# A minibinder against a charged, loop-rich surface

How do you grip a surface made mostly of loops and crowded with charges? Acidic side chains, arginines and exposed backbone all interact well with water, so a binder has to replace whatever water it pushes aside. That is the problem posed by our target, a DUF2513 domain-containing protein from Endozoicomonas.

Here is the target: MADIHIDDFYHDCTRILVRLHEVFPRLTSVYIDDIIGRFETDEYGIASHRHQACFDTLLWLAAEGYIRYQDRVRTEGLDQVVLTEKAFLRLSRFSPCEPEPSTPASIIRKRSTLLWSMKQALKSGSSDTICQVASRFFSSNYHHEPKEMSE

And here is our starting minibinder, 91 residues long: SLPGFAIYPEPNDVYIVLPGAFAESPDEIEKLLEDLRKMKAIVKLKKRDGRARIFVRKKSGEPPTKEDIKKISKILKKHLKRVEEEIKKNQ

Here is the predicted structure of the unmutated complex.
Amino acid sequence: MADIHIDDFYHDCTRILVRLHEVFPRLTSVYIDDIIGRFETDEYGIASHRHQACFDTLLWLAAEGYIRYQDRVRTEGLDQVVLTEKAFLRLSRFSPCEPEPSTPASIIRKRSTLLWSMKQALKSGSSDTICQVASRFFSSNYHHEPKEMSE
Amino acid sequence: SLPGFAIYPEPNDVYIVLPGAFAESPDEIEKLLEDLRKMKAIVKLKKRDGRARIFVRKKSGEPPTKEDIKKISKILKKHLKRVEEEIKKNQ
């Protein structure tokens, strides 16, 4: 059976990627509590396993070449983080939107990216939708489809 | 709701992230550090990106125990309560 921790992995990936895209190409700190919310601790204040899982996701994204960073801040997060070219290009992939009939073509183009789909998925709060867009980020499909062939 | 702290037990020390409420209470941070040092521990404070962090390592070099974590938690709760009361007085 699929583990809930894989859903968490997809949710965390999506939040991390969108956050880093918002400031790209500026180096920024990524703290776990900014990704998964405020601390959920036991009665003594000990941080949950959920926090560790998100931190492991950050490290995994770096190891797989989706982000770069300069320093660890213990298990609190990473410092001087930025998307790699690999991640930036994957977020720019074509992802069809379903616009209202009167939506201008220029708006449709801006919204037909995987990044936009991720933003909408996070806004919806739907776990299934978030997992779907995250899995598409890791897929090898969609090469060259969103590019307009002008030549 | 109220801001909280987080404790991260690590193999060689205890790493603590303080809530932002402490940023306006430097005297209470010093009192907190003094209480932690009474645990026969080396205590360091570091601030970065508006976040205050405390590292507590036993002078013996031994790993932190569950009882050490409970003592640290009690000390943190005491000082956080004082900080929160001070903020309410200034509102």

Every structure and every effect on binding here is computed, and none is measured. We compare each new design with the working design, the best so far, and carry its swaps forward only if it improves the prediction.

## The first and fourth strands and nearby loops

We begin with Ala6→Ile, in the binder's first strand, and the predicted interaction gains a great deal of strength over the start. Alanine rests against the target's Phe39, whereas isoleucine reaches its Asp33, Arg38, Thr41 and Ala47. The larger, branched side chain probably fills space that a methyl group leaves open. Ile6 joins the working design.

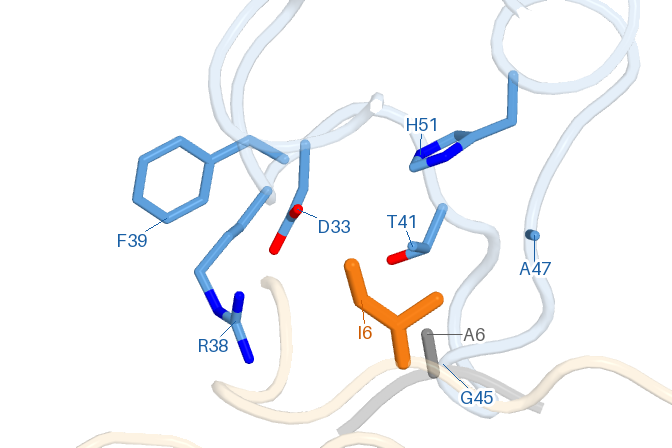
Ala6→Ile near Asp33, Arg38, Phe39, Thr41 and Ala47, with the old side chain gray, the new one orange and target residues blue. The close-ups each come from a single predicted structure, whose polar contacts are dashed; the text goes by what most predictions agree on, which may be fewer bonds.

With Arg53→His, in the fourth strand, the binder loses much of its predicted affinity. Arginine makes a hydrogen bond to the target's Tyr31 and a salt bridge to its Glu76. Histidine keeps only a hydrogen bond to Glu76, presumably because it is shorter and mostly uncharged.

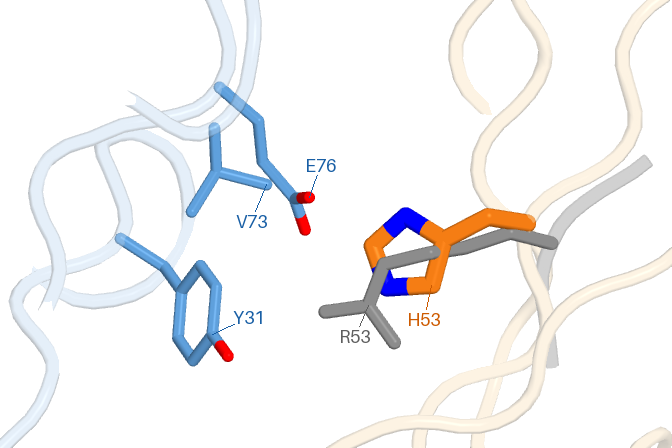
Arg53→His beside target Tyr31, Val73 and Glu76.

The computed effect of Pro3→Asn is roughly neutral. This proline, in the binder's opening loop, has no lasting contact here, and asparagine only grazes the target's Arg38. We keep proline.

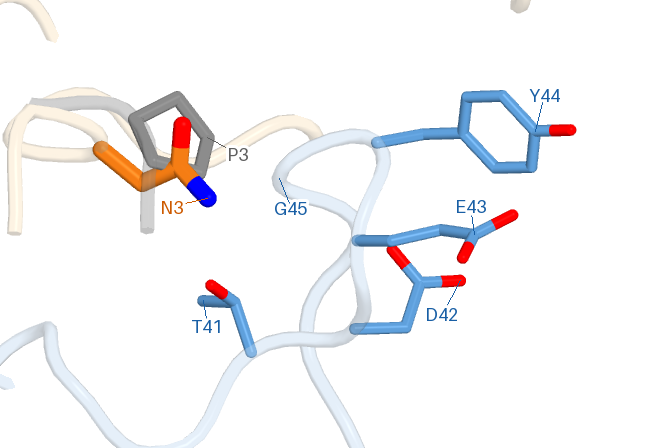
Pro3→Asn with the target stretch from Thr41 to Gly45.

Now take Arg53→Tyr: relative to the working design, predicted binding deteriorates. Tyrosine lies against the target's Glu76 and hydrogen-bonds to it, but the salt bridge and the bond to target Tyr31 are gone. Both replacements thus suggest that arginine's charge and reach matter.

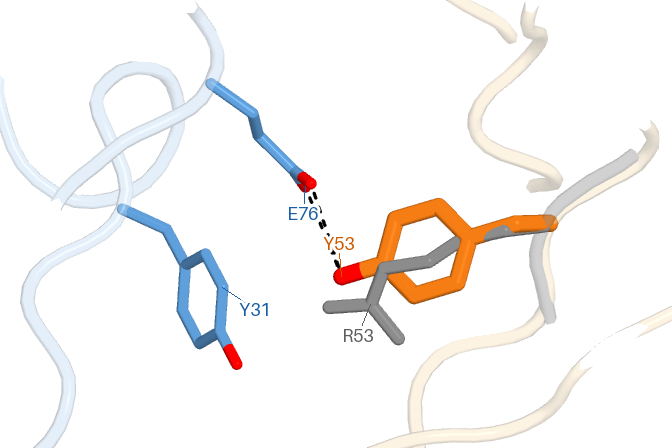
Arg53→Tyr beside target Tyr31 and Glu76.

According to the prediction, a design combining Phe5→Asn, Ile6→Arg and Pro19→Tyr binds worse than the working design. Arg6 trades most of isoleucine's packing for hydrogen bonds to the target backbone at Arg38 and Glu40. Tyr19 settles against that same Arg38, while Asn5 gives up phenylalanine's faint contacts. Lost packing at position 6 is a plausible cause, but the three swaps cannot be separated.

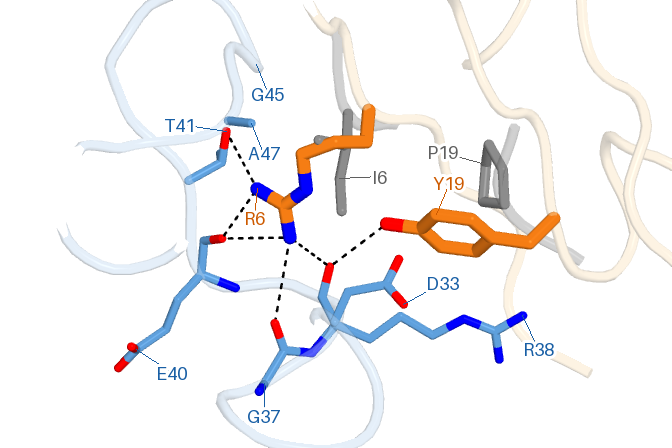
Ile6→Arg and Pro19→Tyr near target Asp33, Arg38, Glu40 and Ala47.

## The sheet and its turns, facing the target's charges

Once Leu2→Gln and Asp49→Asn are in place, the binder is expected to hold the target more tightly. Asp49, in the turn between the third and fourth strands, sits near another negative charge, the target's Asp79. Asparagine removes that pairing and preserves the hydrogen bonds to target Ser29 and Tyr31. Gln2, meanwhile, only brushes target Phe39, where leucine packs. Relief of repulsion is the likelier explanation, though it is not isolated. Both swaps go forward.

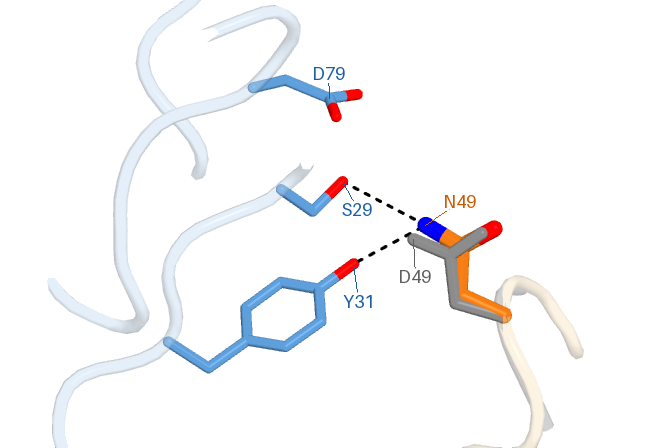
Asp49→Asn beside target Ser29, Tyr31 and Asp79.

With Gln2→Glu, Ile7→Arg and Asp13→Leu, the modelled interaction loses a great deal of strength. No reliable pose emerges, so we can only consider what is replaced. Ile7 pairs its backbone with the target's Gly45 and Ala47 and nestles against its Ile46, while Asp13 forms a salt bridge with target Arg74. Disturbing either could be costly.

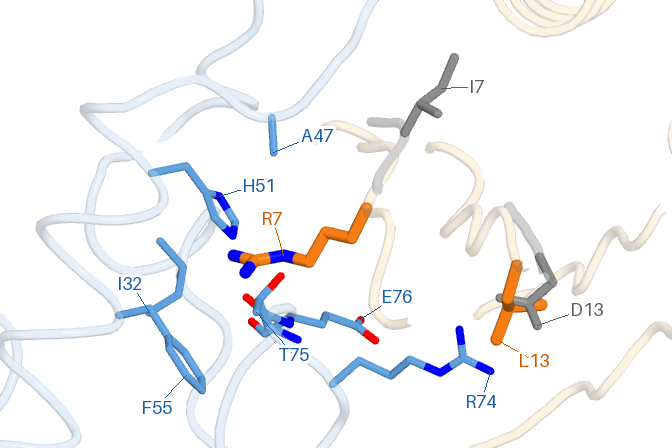
Ile7→Arg and Asp13→Leu, laid onto the earlier pose, near target Ala47, His51 and Arg74.

The design carrying Asp13→Tyr and Val17→Asn, both in the second strand, drops sharply in predicted affinity. Tyr13 exchanges the salt bridge with target Arg74 for packing and a hydrogen bond. Asn17 adds hydrogen bonds to target Arg38 and Glu76, but the binder's Arg51 loses its salt bridge to that glutamate. The new hydrogen bonds apparently fail to repay the lost charge pairs.

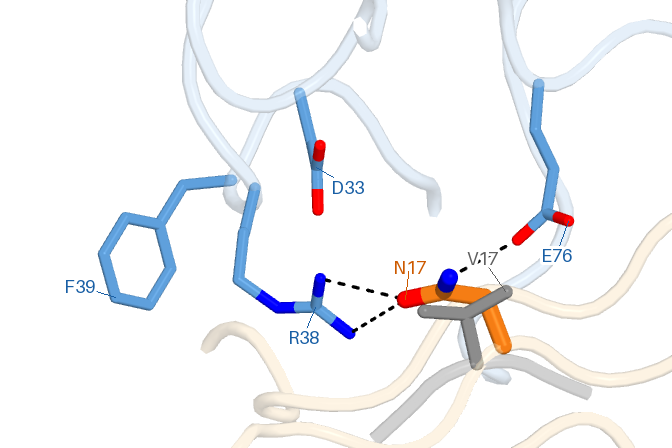
Val17→Asn among target Asp33, Arg38, Phe39 and Glu76.

The computed effect of Tyr8→Leu with Arg51→Lys is strongly negative. Leucine retains much of tyrosine's packing but cannot hydrogen-bond to the target's His51. Arg51 lies on target Tyr31 and bridges to Asp33, Asp34 and Glu76, whereas lysine holds none of them steadily. Either swap may be responsible, but notice that equal charge does not guarantee equal contacts: arginine's broad, flat tip can engage several partners at once.

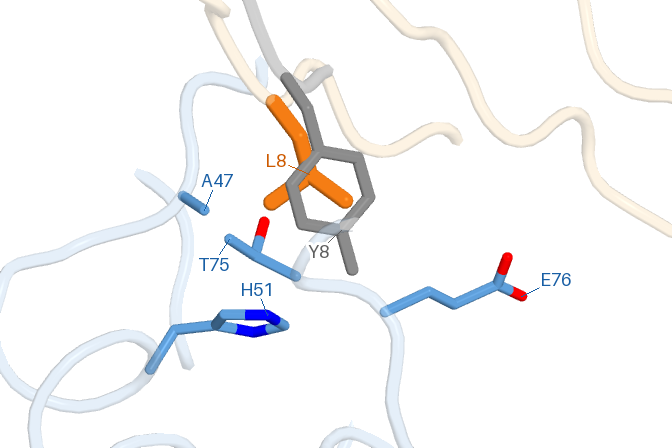
Tyr8→Leu among target Ala47, His51, Thr75 and Glu76.

Next is Asp13→Tyr alone, and relative to the working design, predicted binding deteriorates. Again a hydrogen bond and packing replace the salt bridge to target Arg74, and the binder's Glu10 stops leaning on that arginine. An acid seems to suit this position. The drop is smaller than with both second-strand swaps, so Val17→Asn appears to add its own cost, at least alongside Tyr13.

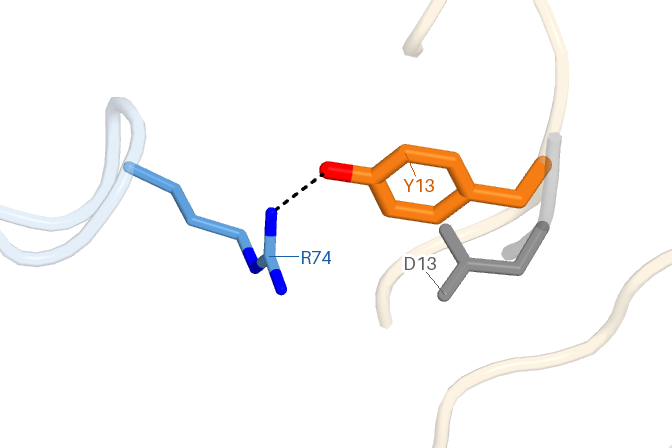
Asp13→Tyr beside target Arg74.

According to the prediction, the design with Gln2→Arg, Arg48→Lys and Phe55→Glu binds better than the working design. Arg2 lies against the target's Phe39 and hydrogen-bonds to its backbone. Lys48 preserves the salt bridge to target Asp79. Glu55 turns an aromatic contact with target Arg74 into a salt bridge, and the binder's Glu10 gains one there too. Better charge matching may contribute, although no single swap can take the credit. All three enter the working design.

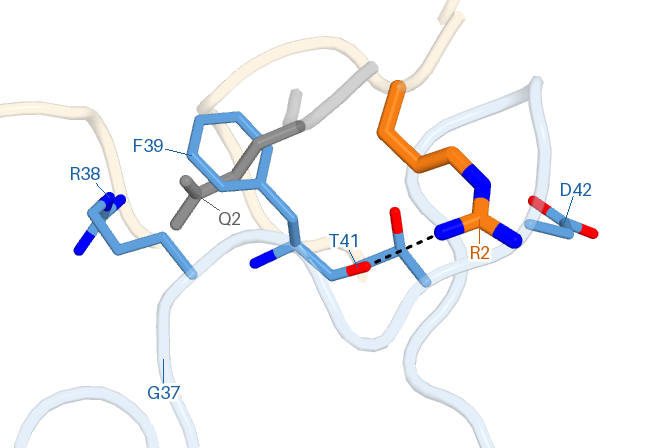
Gln2→Arg near target Arg38, Phe39 and Thr41.

## The third helix, the sheet and the flanking loops

Once Lys77→His is made in the third helix, the binder is expected to hold the target more loosely. Lysine donates a hydrogen bond to the backbone of target Glu43. Histidine merely skims Glu43 and neighboring Tyr44, probably for lack of reach, and the binder's Arg2, Phe5 and Tyr8 also lose some packing.

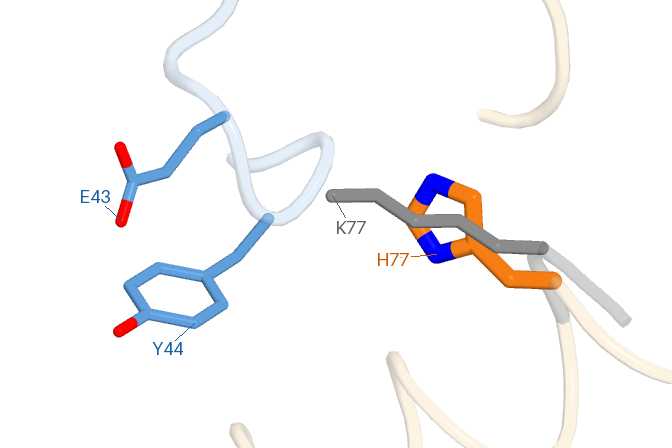
Lys77→His beside target Glu43 and Tyr44.

With Arg2→Leu, Pro3→Met and Ser73→Tyr, the modelled interaction loses strength against the working design. Leu2 lets go of the target's Phe39, and Met3 takes over the packing without the hydrogen bond. In the helix, Ser73 bonds to the backbone of target Tyr44, whereas tyrosine bonds to that of Glu43, which the binder's Lys77 releases. The bulkier residues seem to displace existing contacts as they make their own.

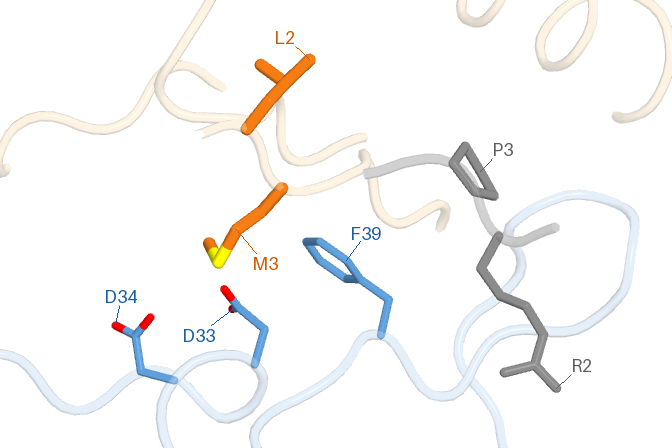
Pro3→Met and Arg2→Leu near target Asp33, Asp34 and Phe39, with the old binder laid onto the new pose.

The design with Val14→Met, Asn49→Asp and Arg53→His loses much of its predicted affinity. Position 14 has no lasting target contact either way. Asp49 puts a negative charge back beside target Asp79, and His53 again forfeits the bond to target Tyr31 and the salt bridge to Glu76. Given its earlier result alone, the histidine could explain much of this.

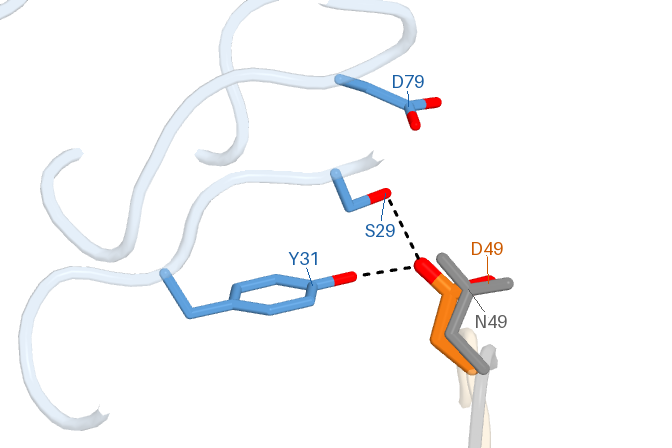
Asn49→Asp beside target Ser29, Tyr31 and Asp79.

The computed effect of Tyr15→Arg with Lys70→Val is strongly negative. Tyr15, in the second strand, lies across the target's Arg74 and Glu76 and hydrogen-bonds to the latter. Arginine gains a salt bridge to Glu76 but brings positive charge next to Arg74. Val70 still touches target Tyr44, as lysine does. A neutral ring may better suit a spot between opposite charges, though neither swap is tested alone.

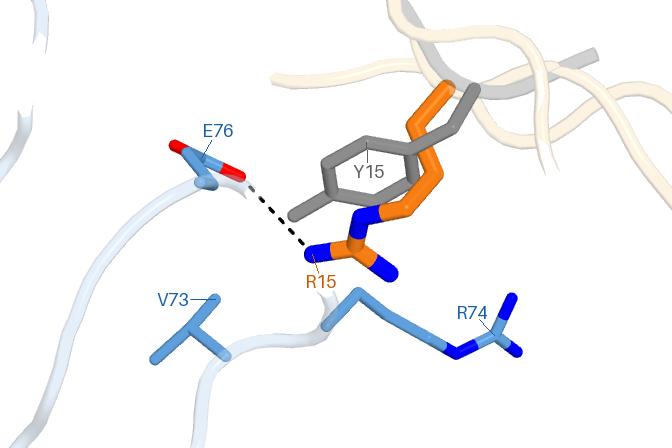
Tyr15→Arg beside target Val73, Arg74 and Glu76.

Now consider Arg2→Ile, Phe5→Ile and Asn49→Leu, all in loops: relative to the working design, predicted binding deteriorates sharply. The hydrogen bonds from Arg2 to the target's Phe39 backbone and from Asn49 to its Ser29 and Tyr31 disappear, as does Phe5's packing against target Gly45. All three replacements make only glancing contact, so they probably offer little in return.

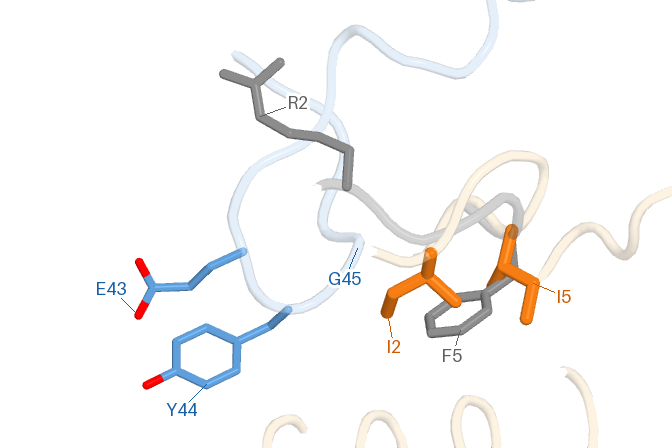
Arg2→Ile and Phe5→Ile near target Glu43, Tyr44 and Gly45, with the old binder laid onto the new pose.

According to the prediction, the design with Tyr8→Trp, Arg53→Met and Ser73→Arg binds far worse than the working design. The original residues hydrogen-bond to the target's His51, Tyr31 and Tyr44 backbone, respectively, and methionine cannot form the salt bridge to its Glu76. The new pose is too uncertain for contacts to explain the result.

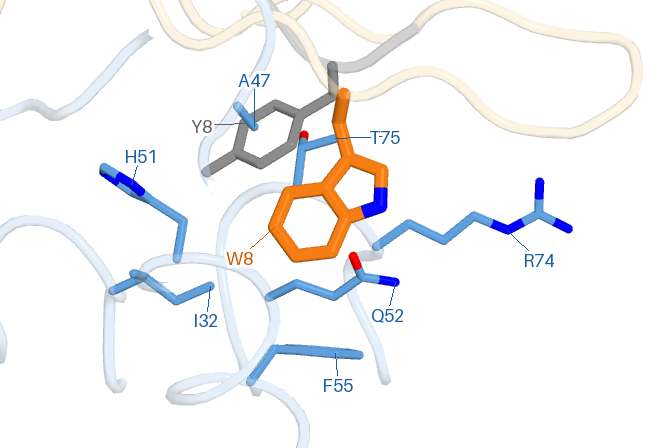
Tyr8→Trp among target Ala47, His51, Arg74 and Thr75.

## The whole interface

The best design overall carries Leu2→Arg, Ala6→Ile, Arg48→Lys, Asp49→Asn and Phe55→Glu, and it is predicted to bind far better than the start.

Here is its sequence: SRPGFIIYPEPNDVYIVLPGAFAESPDEIEKLLEDLRKMKAIVKLKKKNGRARIEVRKKSGEPPTKEDIKKISKILKKHLKRVEEEIKKNQ

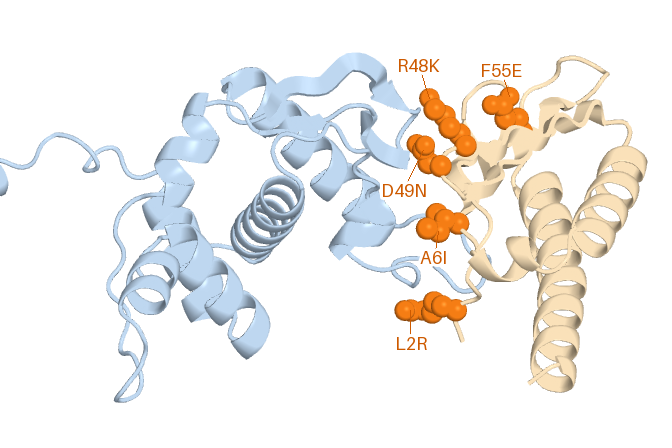
The final complex, with the target pale blue, the binder pale orange and side chains that differ from the start as orange spheres.

So what does this target want? Along the binder's first strand, the predictions favor a branched hydrophobic residue at 6, Ile7 paired with the target's backbone, and a tyrosine at 8 that bonds to target His51.

Across the sheet, they favor charges matched locally: acids at 10, 13 and 55 around target Arg74, arginines at 51 and 53 facing target Tyr31 and Glu76, and a positive residue at 48 for target Asp79. Neutral hydrogen-bonding residues, Tyr15 and Asn49, suit the spots where a charge can meet its like. At the edges, Arg2, Ser73 and Lys77 bond to exposed target backbone.

Several of these preferences rest on combined swaps and remain tentative. Taken together, the predictions argue against placing like charges side by side, giving up salt bridges for neutral hydrogen bonds, and replacing hydrogen-bonding loop residues with hydrophobic ones.